# Tuning a minibinder against a Paenibacillus DUF6572 protein

The starting design is a 77-residue minibinder that lays one strand and one helix against a DUF6572 domain-containing protein from Paenibacillus. Nothing here is measured: all structures and effects on binding are computed.

Target sequence: MENFLAITNLDLIDFISIHMPSNTTRLSIVDDLDWSDVESHLGLMQTKVYRYLDFVESGNMDEQYPKYSNRPIEITIYAEYPIPEIGMKLIKNLKDYALRENDISLVWLRHNDVEADT

Starting binder sequence: MSEFEEDIEFEFPNGKSYNGPLKEVFRKLVKLLKGKNVSKSEIYEIAKKEIRKELPDLSDTDVKFNAFQFADLLFRN

A model of the two together, with the target as the first chain:
Amino acid sequence: MENFLAITNLDLIDFISIHMPSNTTRLSIVDDLDWSDVESHLGLMQTKVYRYLDFVESGNMDEQYPKYSNRPIEITIYAEYPIPEIGMKLIKNLKDYALRENDISLVWLRHNDVEADT
Amino acid sequence: MSEFEEDIEFEFPNGKSYNGPLKEVFRKLVKLLKGKNVSKSEIYEIAKKEIRKELPDLSDTDVKFNAFQFADLLFRN
């Protein structure tokens, strides 16, 4: 069975939704990797976030998904495994960049602990 | 319970054949949970069970993500 929702799947977007409680367009990255290969994992995370940012800033999201337009945008990293400190540092840097350069919120969520960067 | 609408808006660009079936499972879950006092964690576990039952071909990662999104869509936070 091919996994449709994986950070290693470099197709542009894993999941797009409207988060009704906050009325935001949520672009989700599904990170299903453990941290056994930290260097590779950091690279994938950065690449995936940059692809999402470009998808929005190029106008491609509005063109391909017009019903998801005209809302604040949030990129959400859904992490299946605990994120080590170095991964959290990368996320903080990407969060600062996304907000400063694109006015896009970047948060992370871990399904097992309901712990979230909110 | 959250005021989760029947008008559920999401899409899997790489799994479009699952968009419809998952929306139907989410609608079923809303009906099952209507009027119940359940935590987000309990909703997540119930959703995992129902998604596995209704869509047995989904990977464990896909099940977990979809259950999490369902639970998260019901709450304002």

The binder's strand pairs with a target strand, with backbone hydrogen bonds running from Glu9 and Glu11 to target Ile18 and Ile16. Its third helix sets Phe65 and Phe68 against target Tyr78 and nearby hydrophobic residues, flanked by salt bridges to target Glu80 and Arg26. Each design below mutates the baseline, meaning the best binder so far.

## Design 1: Pro13Tyr, Asn14Gln, Phe75Glu

Problem: In a binder loop, Pro13 rests on target Ile13 and Asn14 grazes it. Binder Phe75 has no lasting contact. Is this variant worth pursuing?

Solution: No, it is predicted to bind far worse, with no reliable pose. The loop may need proline's rigidity, or Phe75 may support the binder's fold.

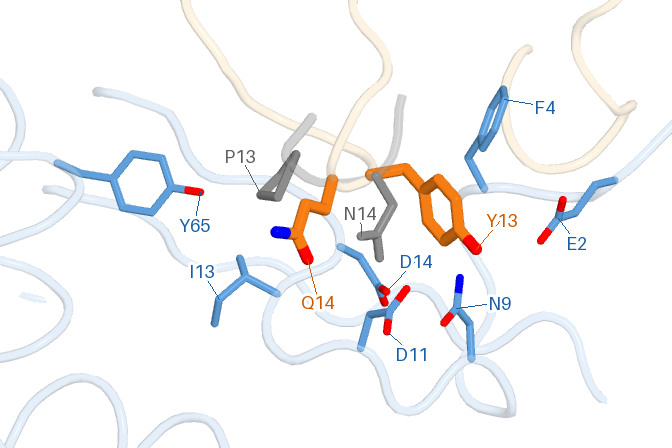
Pro13Tyr and Asn14Gln overlaid on the baseline pose, with old side chains gray, new ones orange, and target residues including Phe4 and Ile13 blue. In every panel, a dashed line is a polar contact in that particular model; some don't hold up in repeat predictions, and the text doesn't count them.

## Design 2: Phe12Met, Phe65Trp, Phe75Leu

Problem: Binder Phe12 and Phe65 both touch target Leu5 and Phe15, while Phe75 makes no steady contact. Does replacing all three improve binding?

Solution: No, the prediction is a severe regression, without a dependable pose. The blame cannot be assigned to any one mutation.

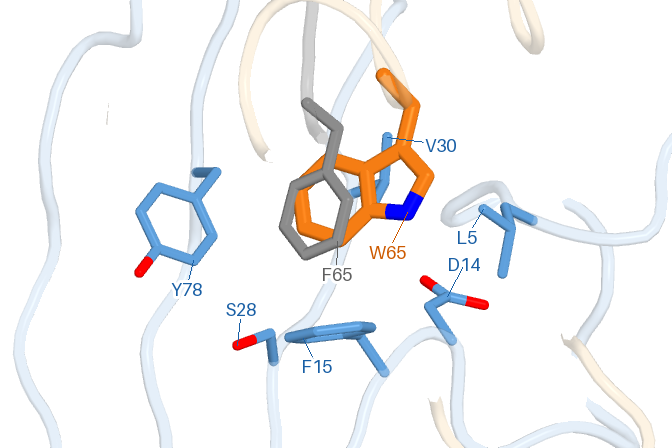
Phe65Trp beside target Leu5, Phe15, Val30 and Tyr78.

## Design 3: Asp62Ala, Gln69Arg, Asp72Gln

Problem: Along the binder's third helix, Asp62 meets target Leu5, Gln69 meets target Phe15, and Asp72 pairs with target Arg26. Do these mutations improve complementarity?

Solution: No, modelled binding worsens sharply and placement becomes uncertain. Removing two acids and adding arginine plausibly suits the area around target Arg26 poorly.

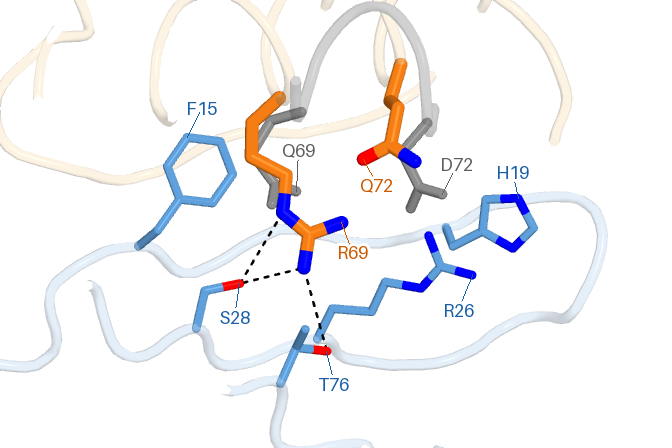
Gln69Arg and Asp72Gln near target Phe15 and Arg26.

## Design 4: Asn14Gly, Asp57Glu, Gln69Phe

Problem: Binder loop residues Asn14 and Asp57 only brush the target, while Gln69 lies against target Phe15. Gain, loss or no change?

Solution: A predicted gain, and this becomes the baseline. Phe69 reaches target Tyr78 as well as Phe15, and binder Asp62 now hydrogen-bonds to the backbone of target Phe4. A ring probably suits this aromatic patch better than an amide, though its effect is not isolated.

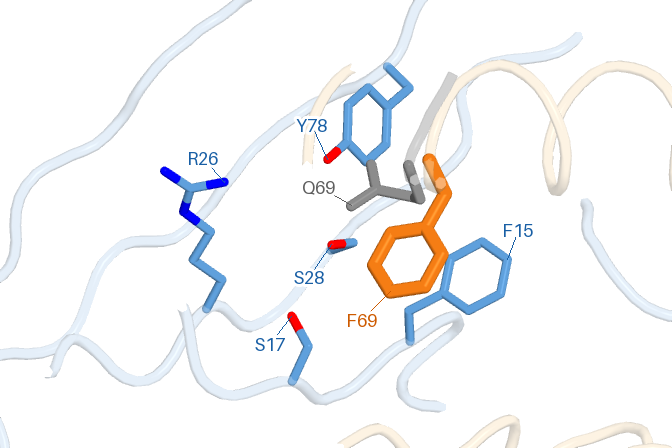
Gln69Phe among target Phe15, Ser17 and Tyr78.

## Design 5: Lys40Pro, Phe65Trp, Asn66Thr

Problem: Lys40, in the binder's second helix, touches target Val114. Binder Phe65 covers target Val30, Asp32 and Tyr78, and Asn66 skims target Leu5. Is this variant predicted to beat the baseline?

Solution: Yes, an improvement, and all three mutations carry forward. Pro40 loses contact and Thr66 stays marginal, but Trp65 adds target Leu5, Glu80 and His111. The larger ring may fill this surface better, suggesting that Design 2 suffers from its other mutations or its different background.

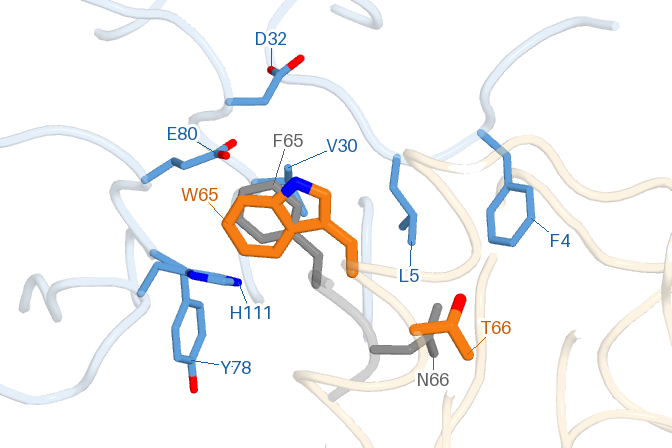
Phe65Trp and Asn66Thr with target Leu5, Val30, Tyr78 and His111.

## Design 6: Glu11Ile, Asp62Gly, Phe69Val

Problem: Binder Glu11 pairs with target Ile16, Asp62 bonds to the backbone of target Phe4 and Leu5, and Phe69 covers target Phe15, Ser28, Val30 and Tyr78. Is the effect on affinity enhancing, neutral or detrimental?

Solution: Strongly detrimental, by prediction. The pose shifts, both strand-pairing bonds disappear, Gly62 loses its hydrogen bonds, and Val69 covers less. Several anchors seem to weaken together.

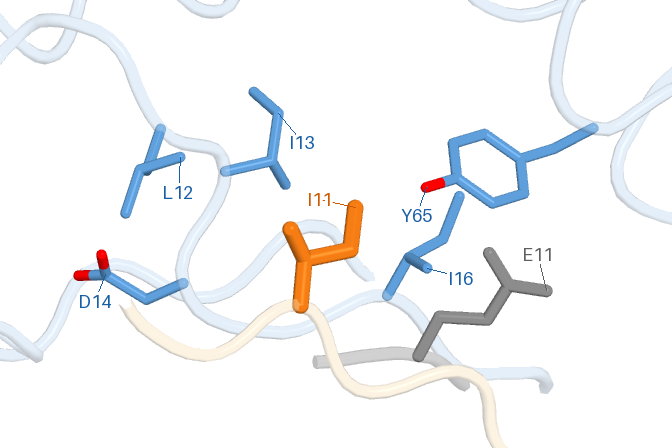
Glu11Ile near target Ile16 and Tyr65, with the old binder overlaid on the new pose.

## Design 7: Phe12Ile, Ser59Thr, Ala71Val

Problem: In the binder's loops, Phe12 touches target Phe4, Leu5 and Phe15, and Ser59 hydrogen-bonds to target Asn3. Ala71, in its third helix, has no steady partner. Is this variant worth pursuing?

Solution: Yes, it is expected to bind better and becomes the baseline. Ile12 retains target Phe4 and Phe15, Thr59 keeps its bond and adds target Met1, and Val71 reaches target Val114. Binder Tyr44 also bonds to target His111. Small nonpolar additions may extend the interface, but the three mutations share the credit.

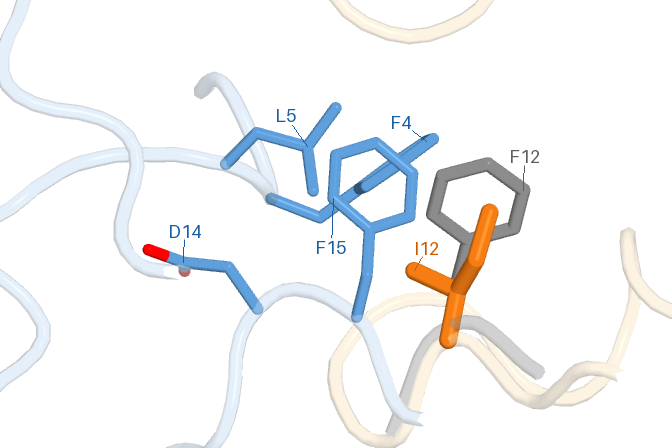
Phe12Ile beside target Phe4, Leu5 and Phe15.

## Design 8: Glu5Lys, Glu11Asp, Lys16Glu

Problem: Binder loop residue Glu5 touches target Met20 and Pro21. Glu11 lies on target Ile16, Tyr65 and Tyr68, and Lys16, in the binder's first helix, grazes target Tyr65. Does this variant improve binding?

Solution: No, a predicted regression. Asp11 gains a salt bridge to target Lys67 and Glu16 bonds to target Tyr65, but Lys5 disengages and binder Glu9 loses its strand pairing. The new polar contacts apparently cannot compensate.

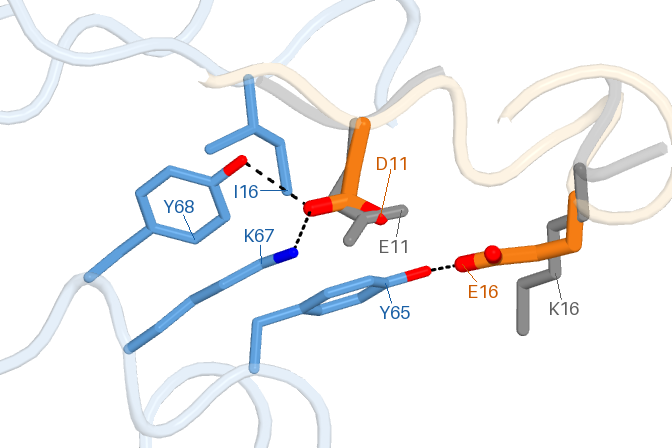
Glu11Asp and Lys16Glu with target Tyr65, Lys67 and Tyr68.

## Design 9: Pro21Leu, Lys49Glu, Thr61Asn

Problem: Binder Pro21 and Lys49, in the first two helices, lack steady contacts. Thr61, in the third, touches target Asn3. Does complementarity improve?

Solution: No, computed binding is about the same, so the baseline stays. Asn61 bonds to the backbone of target Leu5, perhaps offset by binder Asp72 losing its salt bridge.

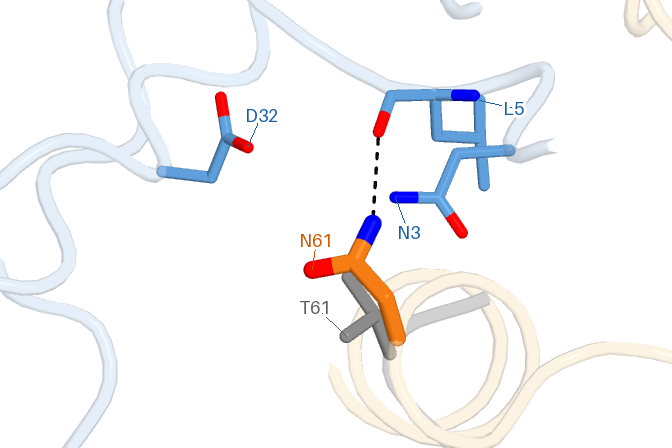
Thr61Asn near target Asn3, Leu5 and Asp32.

## Design 10: Glu11Trp, Tyr44Phe, Asp62His

Problem: Binder Glu11 pairs with target Ile16, Tyr44 bonds to target His111, and Asp62 holds the target's N-terminal backbone. Gain, loss or no change?

Solution: A large predicted loss, leaving no trustworthy pose. Removing the Tyr44 hydroxyl and Asp62 carboxylate probably costs hydrogen bonds, and tryptophan may crowd the strand.

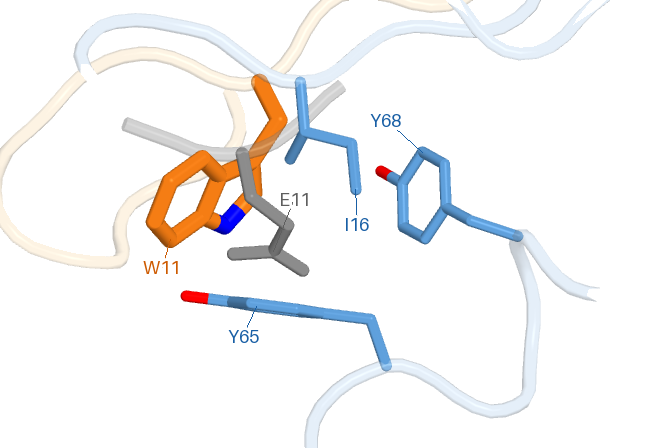
Glu11Trp beside target Ile16, Tyr65 and Tyr68.

## Design 11: Gly14Leu, Thr66Met, Phe68His

Problem: Binder Gly14 and Thr66 make only glancing contacts, whereas Phe68 nestles among target Tyr78, Leu109, His111 and Val114. Is this predicted to improve on the baseline?

Solution: No, a step backward. Leu14 gains packing on target Phe4 and Leu12, and Met66 on target Leu5, but His68 loses target Leu109 and Val114. Histidine may be too polar for that patch.

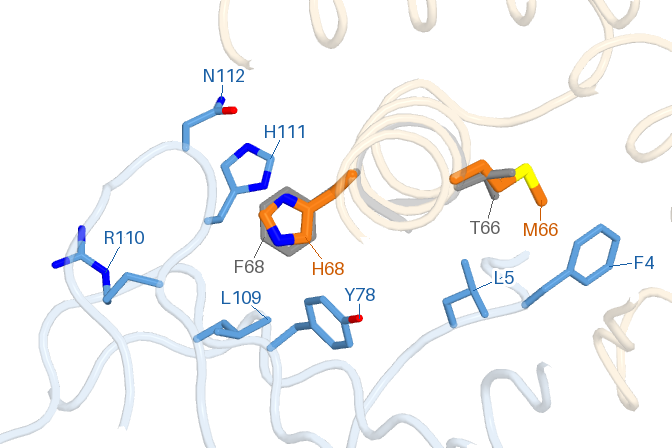
Phe68His and Thr66Met with target Leu5, Tyr78, Leu109 and His111.

## Design 12: Glu9Asp, Phe68Asn, Leu73Glu

Problem: Binder Glu9 pairs with target Ile18 and Lys67, Phe68 covers the patch around target Leu109, and Leu73 brushes target Ser17. Enhancing, neutral or detrimental?

Solution: Highly detrimental to predicted affinity. Asp9 keeps its backbone bond and salt bridge and Glu73 stays peripheral, but Asn68 scarcely reaches target Tyr78. Lost hydrophobic packing is a likely cause.

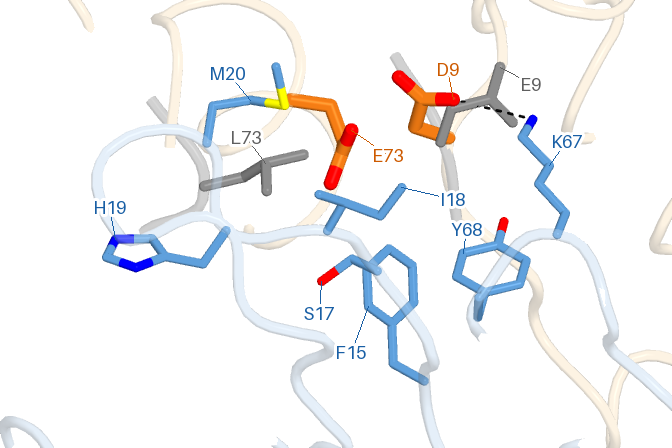
Glu9Asp and Leu73Glu near target Ser17, Ile18 and Lys67.

## Design 13: Phe10Lys, Tyr18Gln, Phe68Gly

Problem: Binder Phe10 rests on target Ser17, Tyr18 on target Phe4, and Phe68 on target Tyr78 and its neighbours. Is this variant worth pursuing?

Solution: No, it is expected to bind far worse, and no credible pose emerges. Removing three aromatic rings probably strips away packing and may destabilize the binder.

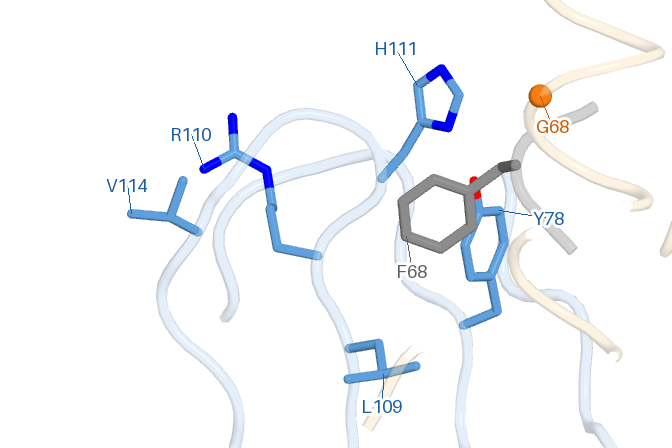
Phe68Gly beside target Tyr78, Leu109 and Val114.

## Design 14: Asp7Ala, Phe10Tyr, Asp62Leu

Problem: Binder Asp7 skims target Met20, Phe10 touches target Ser17, and Asp62 bonds to target Phe4 and Leu5. Does this represent an improvement in binding?

Solution: No, a steep computed regression, with the pose unresolved. Leucine's side chain cannot accept hydrogen bonds as aspartate's does, which may contribute.

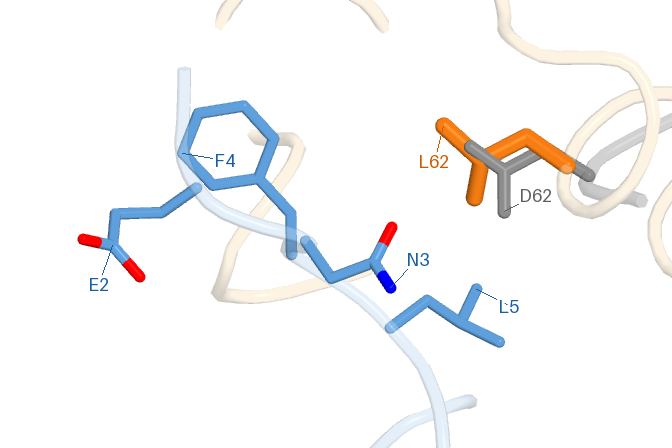
Asp62Leu with target Asn3, Phe4 and Leu5.

## Design 15: Tyr18Trp, Leu73Ile, Asn77Gln

Problem: Binder Tyr18 leans on target Phe4, while Leu73 and the terminal Asn77 graze target His19 and Arg26. Do these mutations improve the fit?

Solution: No, modelled binding worsens. Trp18 adds target Met1 and Ile73 settles on target Ser17, but binder Asp72 and Arg76 lose their bonds to target Arg26. Design 9 tolerates those same losses, so the contacts leave this result unexplained.

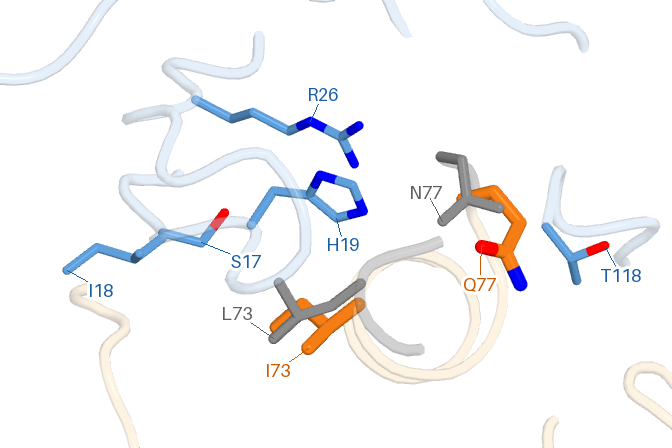
Asn77Gln and Leu73Ile near target Ser17, His19 and Arg26.

## Design 16: Ile12Phe, Val38Leu, Phe68Trp

Problem: Binder Ile12 touches target Phe4 and Phe15, loop residue Val38 has no steady partner, and Phe68 spans target Tyr78, Leu109, His111 and Val114. Gain, loss or no change?

Solution: A predicted loss. Phe12 regains target Leu5, but Trp68 keeps only target His111, now with a hydrogen bond. Tryptophan may be too bulky here, although the reversion at position 12 could also matter.

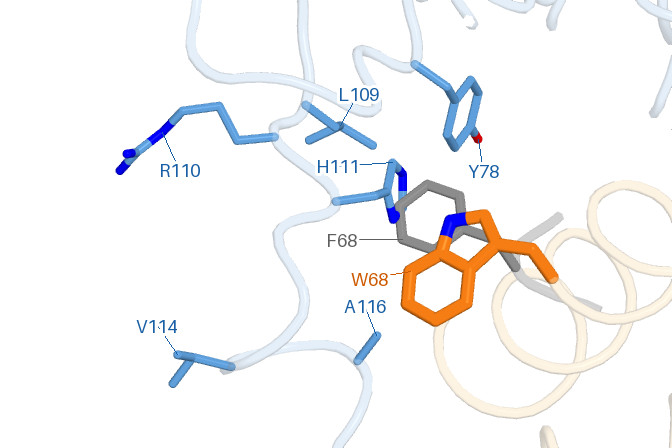
Phe68Trp among target Tyr78, Leu109 and His111.

## Design 17: Glu5Asp, Asp72Glu, Leu73Met

Problem: Binder Glu5 touches target Met20 and Pro21, Asp72 bonds to target Arg26 and Tyr78, and Leu73 sits at the rim. Is this predicted to surpass the baseline?

Solution: No, a step backward. Met73 reaches target Phe15, but Asp5 loses contact and Glu72 hardly meets its partners. Side-chain length seems to matter even when charge is preserved.

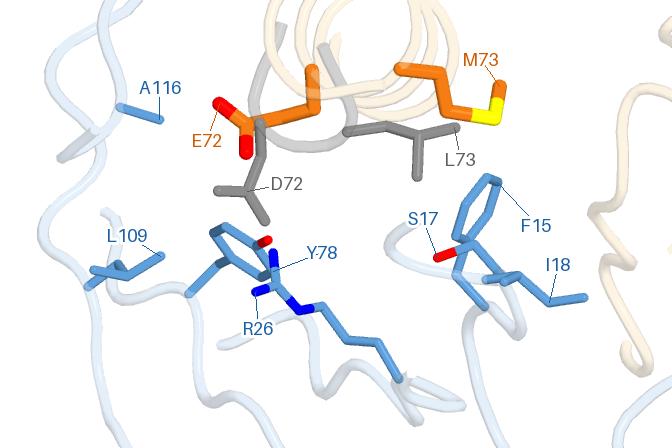
Asp72Glu and Leu73Met with target Phe15, Arg26 and Tyr78.

## Design 18: Asp7Glu, Glu11Lys, Phe69Trp

Problem: Binder Asp7 brushes target Met20, Glu11 pairs with target Ile16, and Phe69 lies on target Phe15, Ser17 and Tyr78. Enhancing, neutral or detrimental?

Solution: Severely detrimental in the prediction, with no convincing pose. Lys11 may repel target Lys67, and Trp69 may overfill its site.

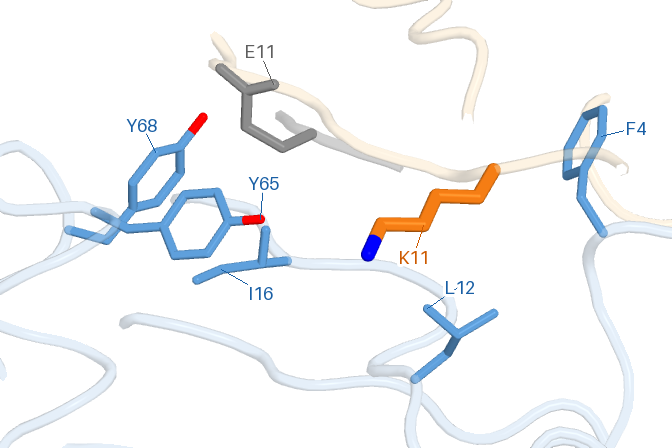
Glu11Lys overlaid on the baseline pose, near target Ile16, Tyr65 and Tyr68.

## Design 19: Glu11Asp, Lys16Glu, Leu73Val

Problem: Binder Glu11 lies along target Ile16, Tyr65 and Tyr68, while Lys16 and Leu73 touch the target only lightly. Is this variant worth pursuing?

Solution: No, it is predicted to bind far worse. Asp11 and Glu16 form the same polar bonds as in Design 8, and Val73 meets target Phe15, but binder Tyr44 releases target His111. The shared pair of mutations is suspect, though the contacts do not explain the size of the drop.

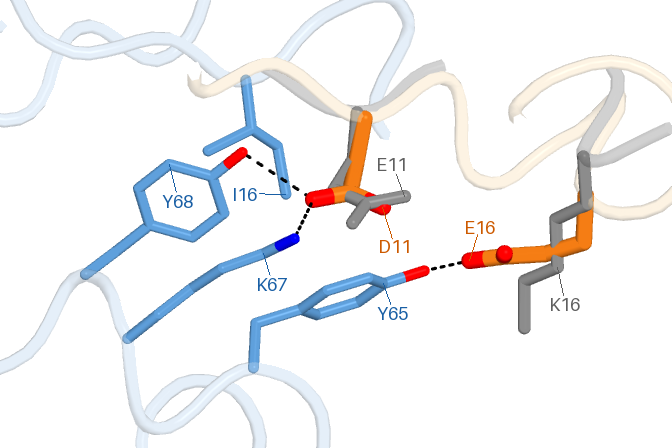
Glu11Asp and Lys16Glu beside target Ile16, Tyr65 and Lys67.

## The resulting binder

Design 7 is the best overall, with a confidently modelled interface and far better predicted binding than the start. It carries Phe12Ile, Asn14Gly, Lys40Pro, Asp57Glu, Ser59Thr, Phe65Trp, Asn66Thr, Gln69Phe and Ala71Val.

Final sequence: MSEFEEDIEFEIPGGKSYNGPLKEVFRKLVKLLKGKNVSPSEIYEIAKKEIRKELPELTDTDVKWTAFFFVDLLFRN

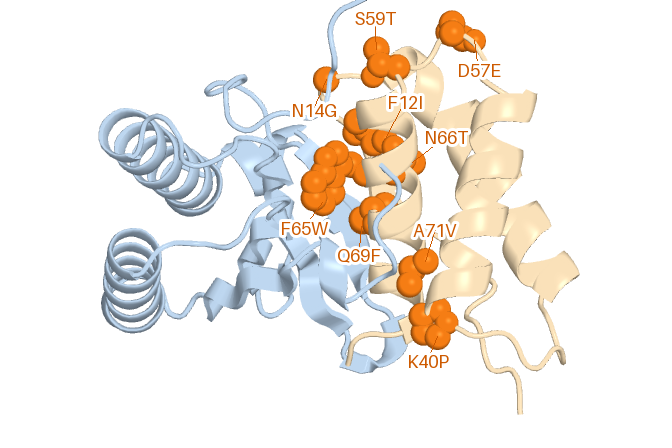
The final complex, with the target pale blue, the binder pale orange, and side chains that differ from the start as orange spheres.

## What this target wants

Because mutations come in threes, each positional preference is an inference. The predictions favor an aromatic helix face, with binder Trp65, Phe68 and Phe69 surrounding target Tyr78. They also favor short acids at either end: Asp62 for the backbone of target Phe4 and Leu5, and Asp72 for target Arg26 and Tyr78.

On the binder's strand, they favor keeping Glu9, Phe10 and Glu11, with backbone pairing to target Ile16 and Ile18 intact. Around the edges, they favor modest branched side chains at binder positions 12, 59 and 71, and a tyrosine at 44 that can bond to target His111.

The predictions disfavor smaller, more polar or bulkier replacements for binder Phe68 and Phe69, and every design that replaces Glu11, Asp62, Asp72 or Leu73 fares worse. Avoid giving up established anchors for extra contacts at the rim.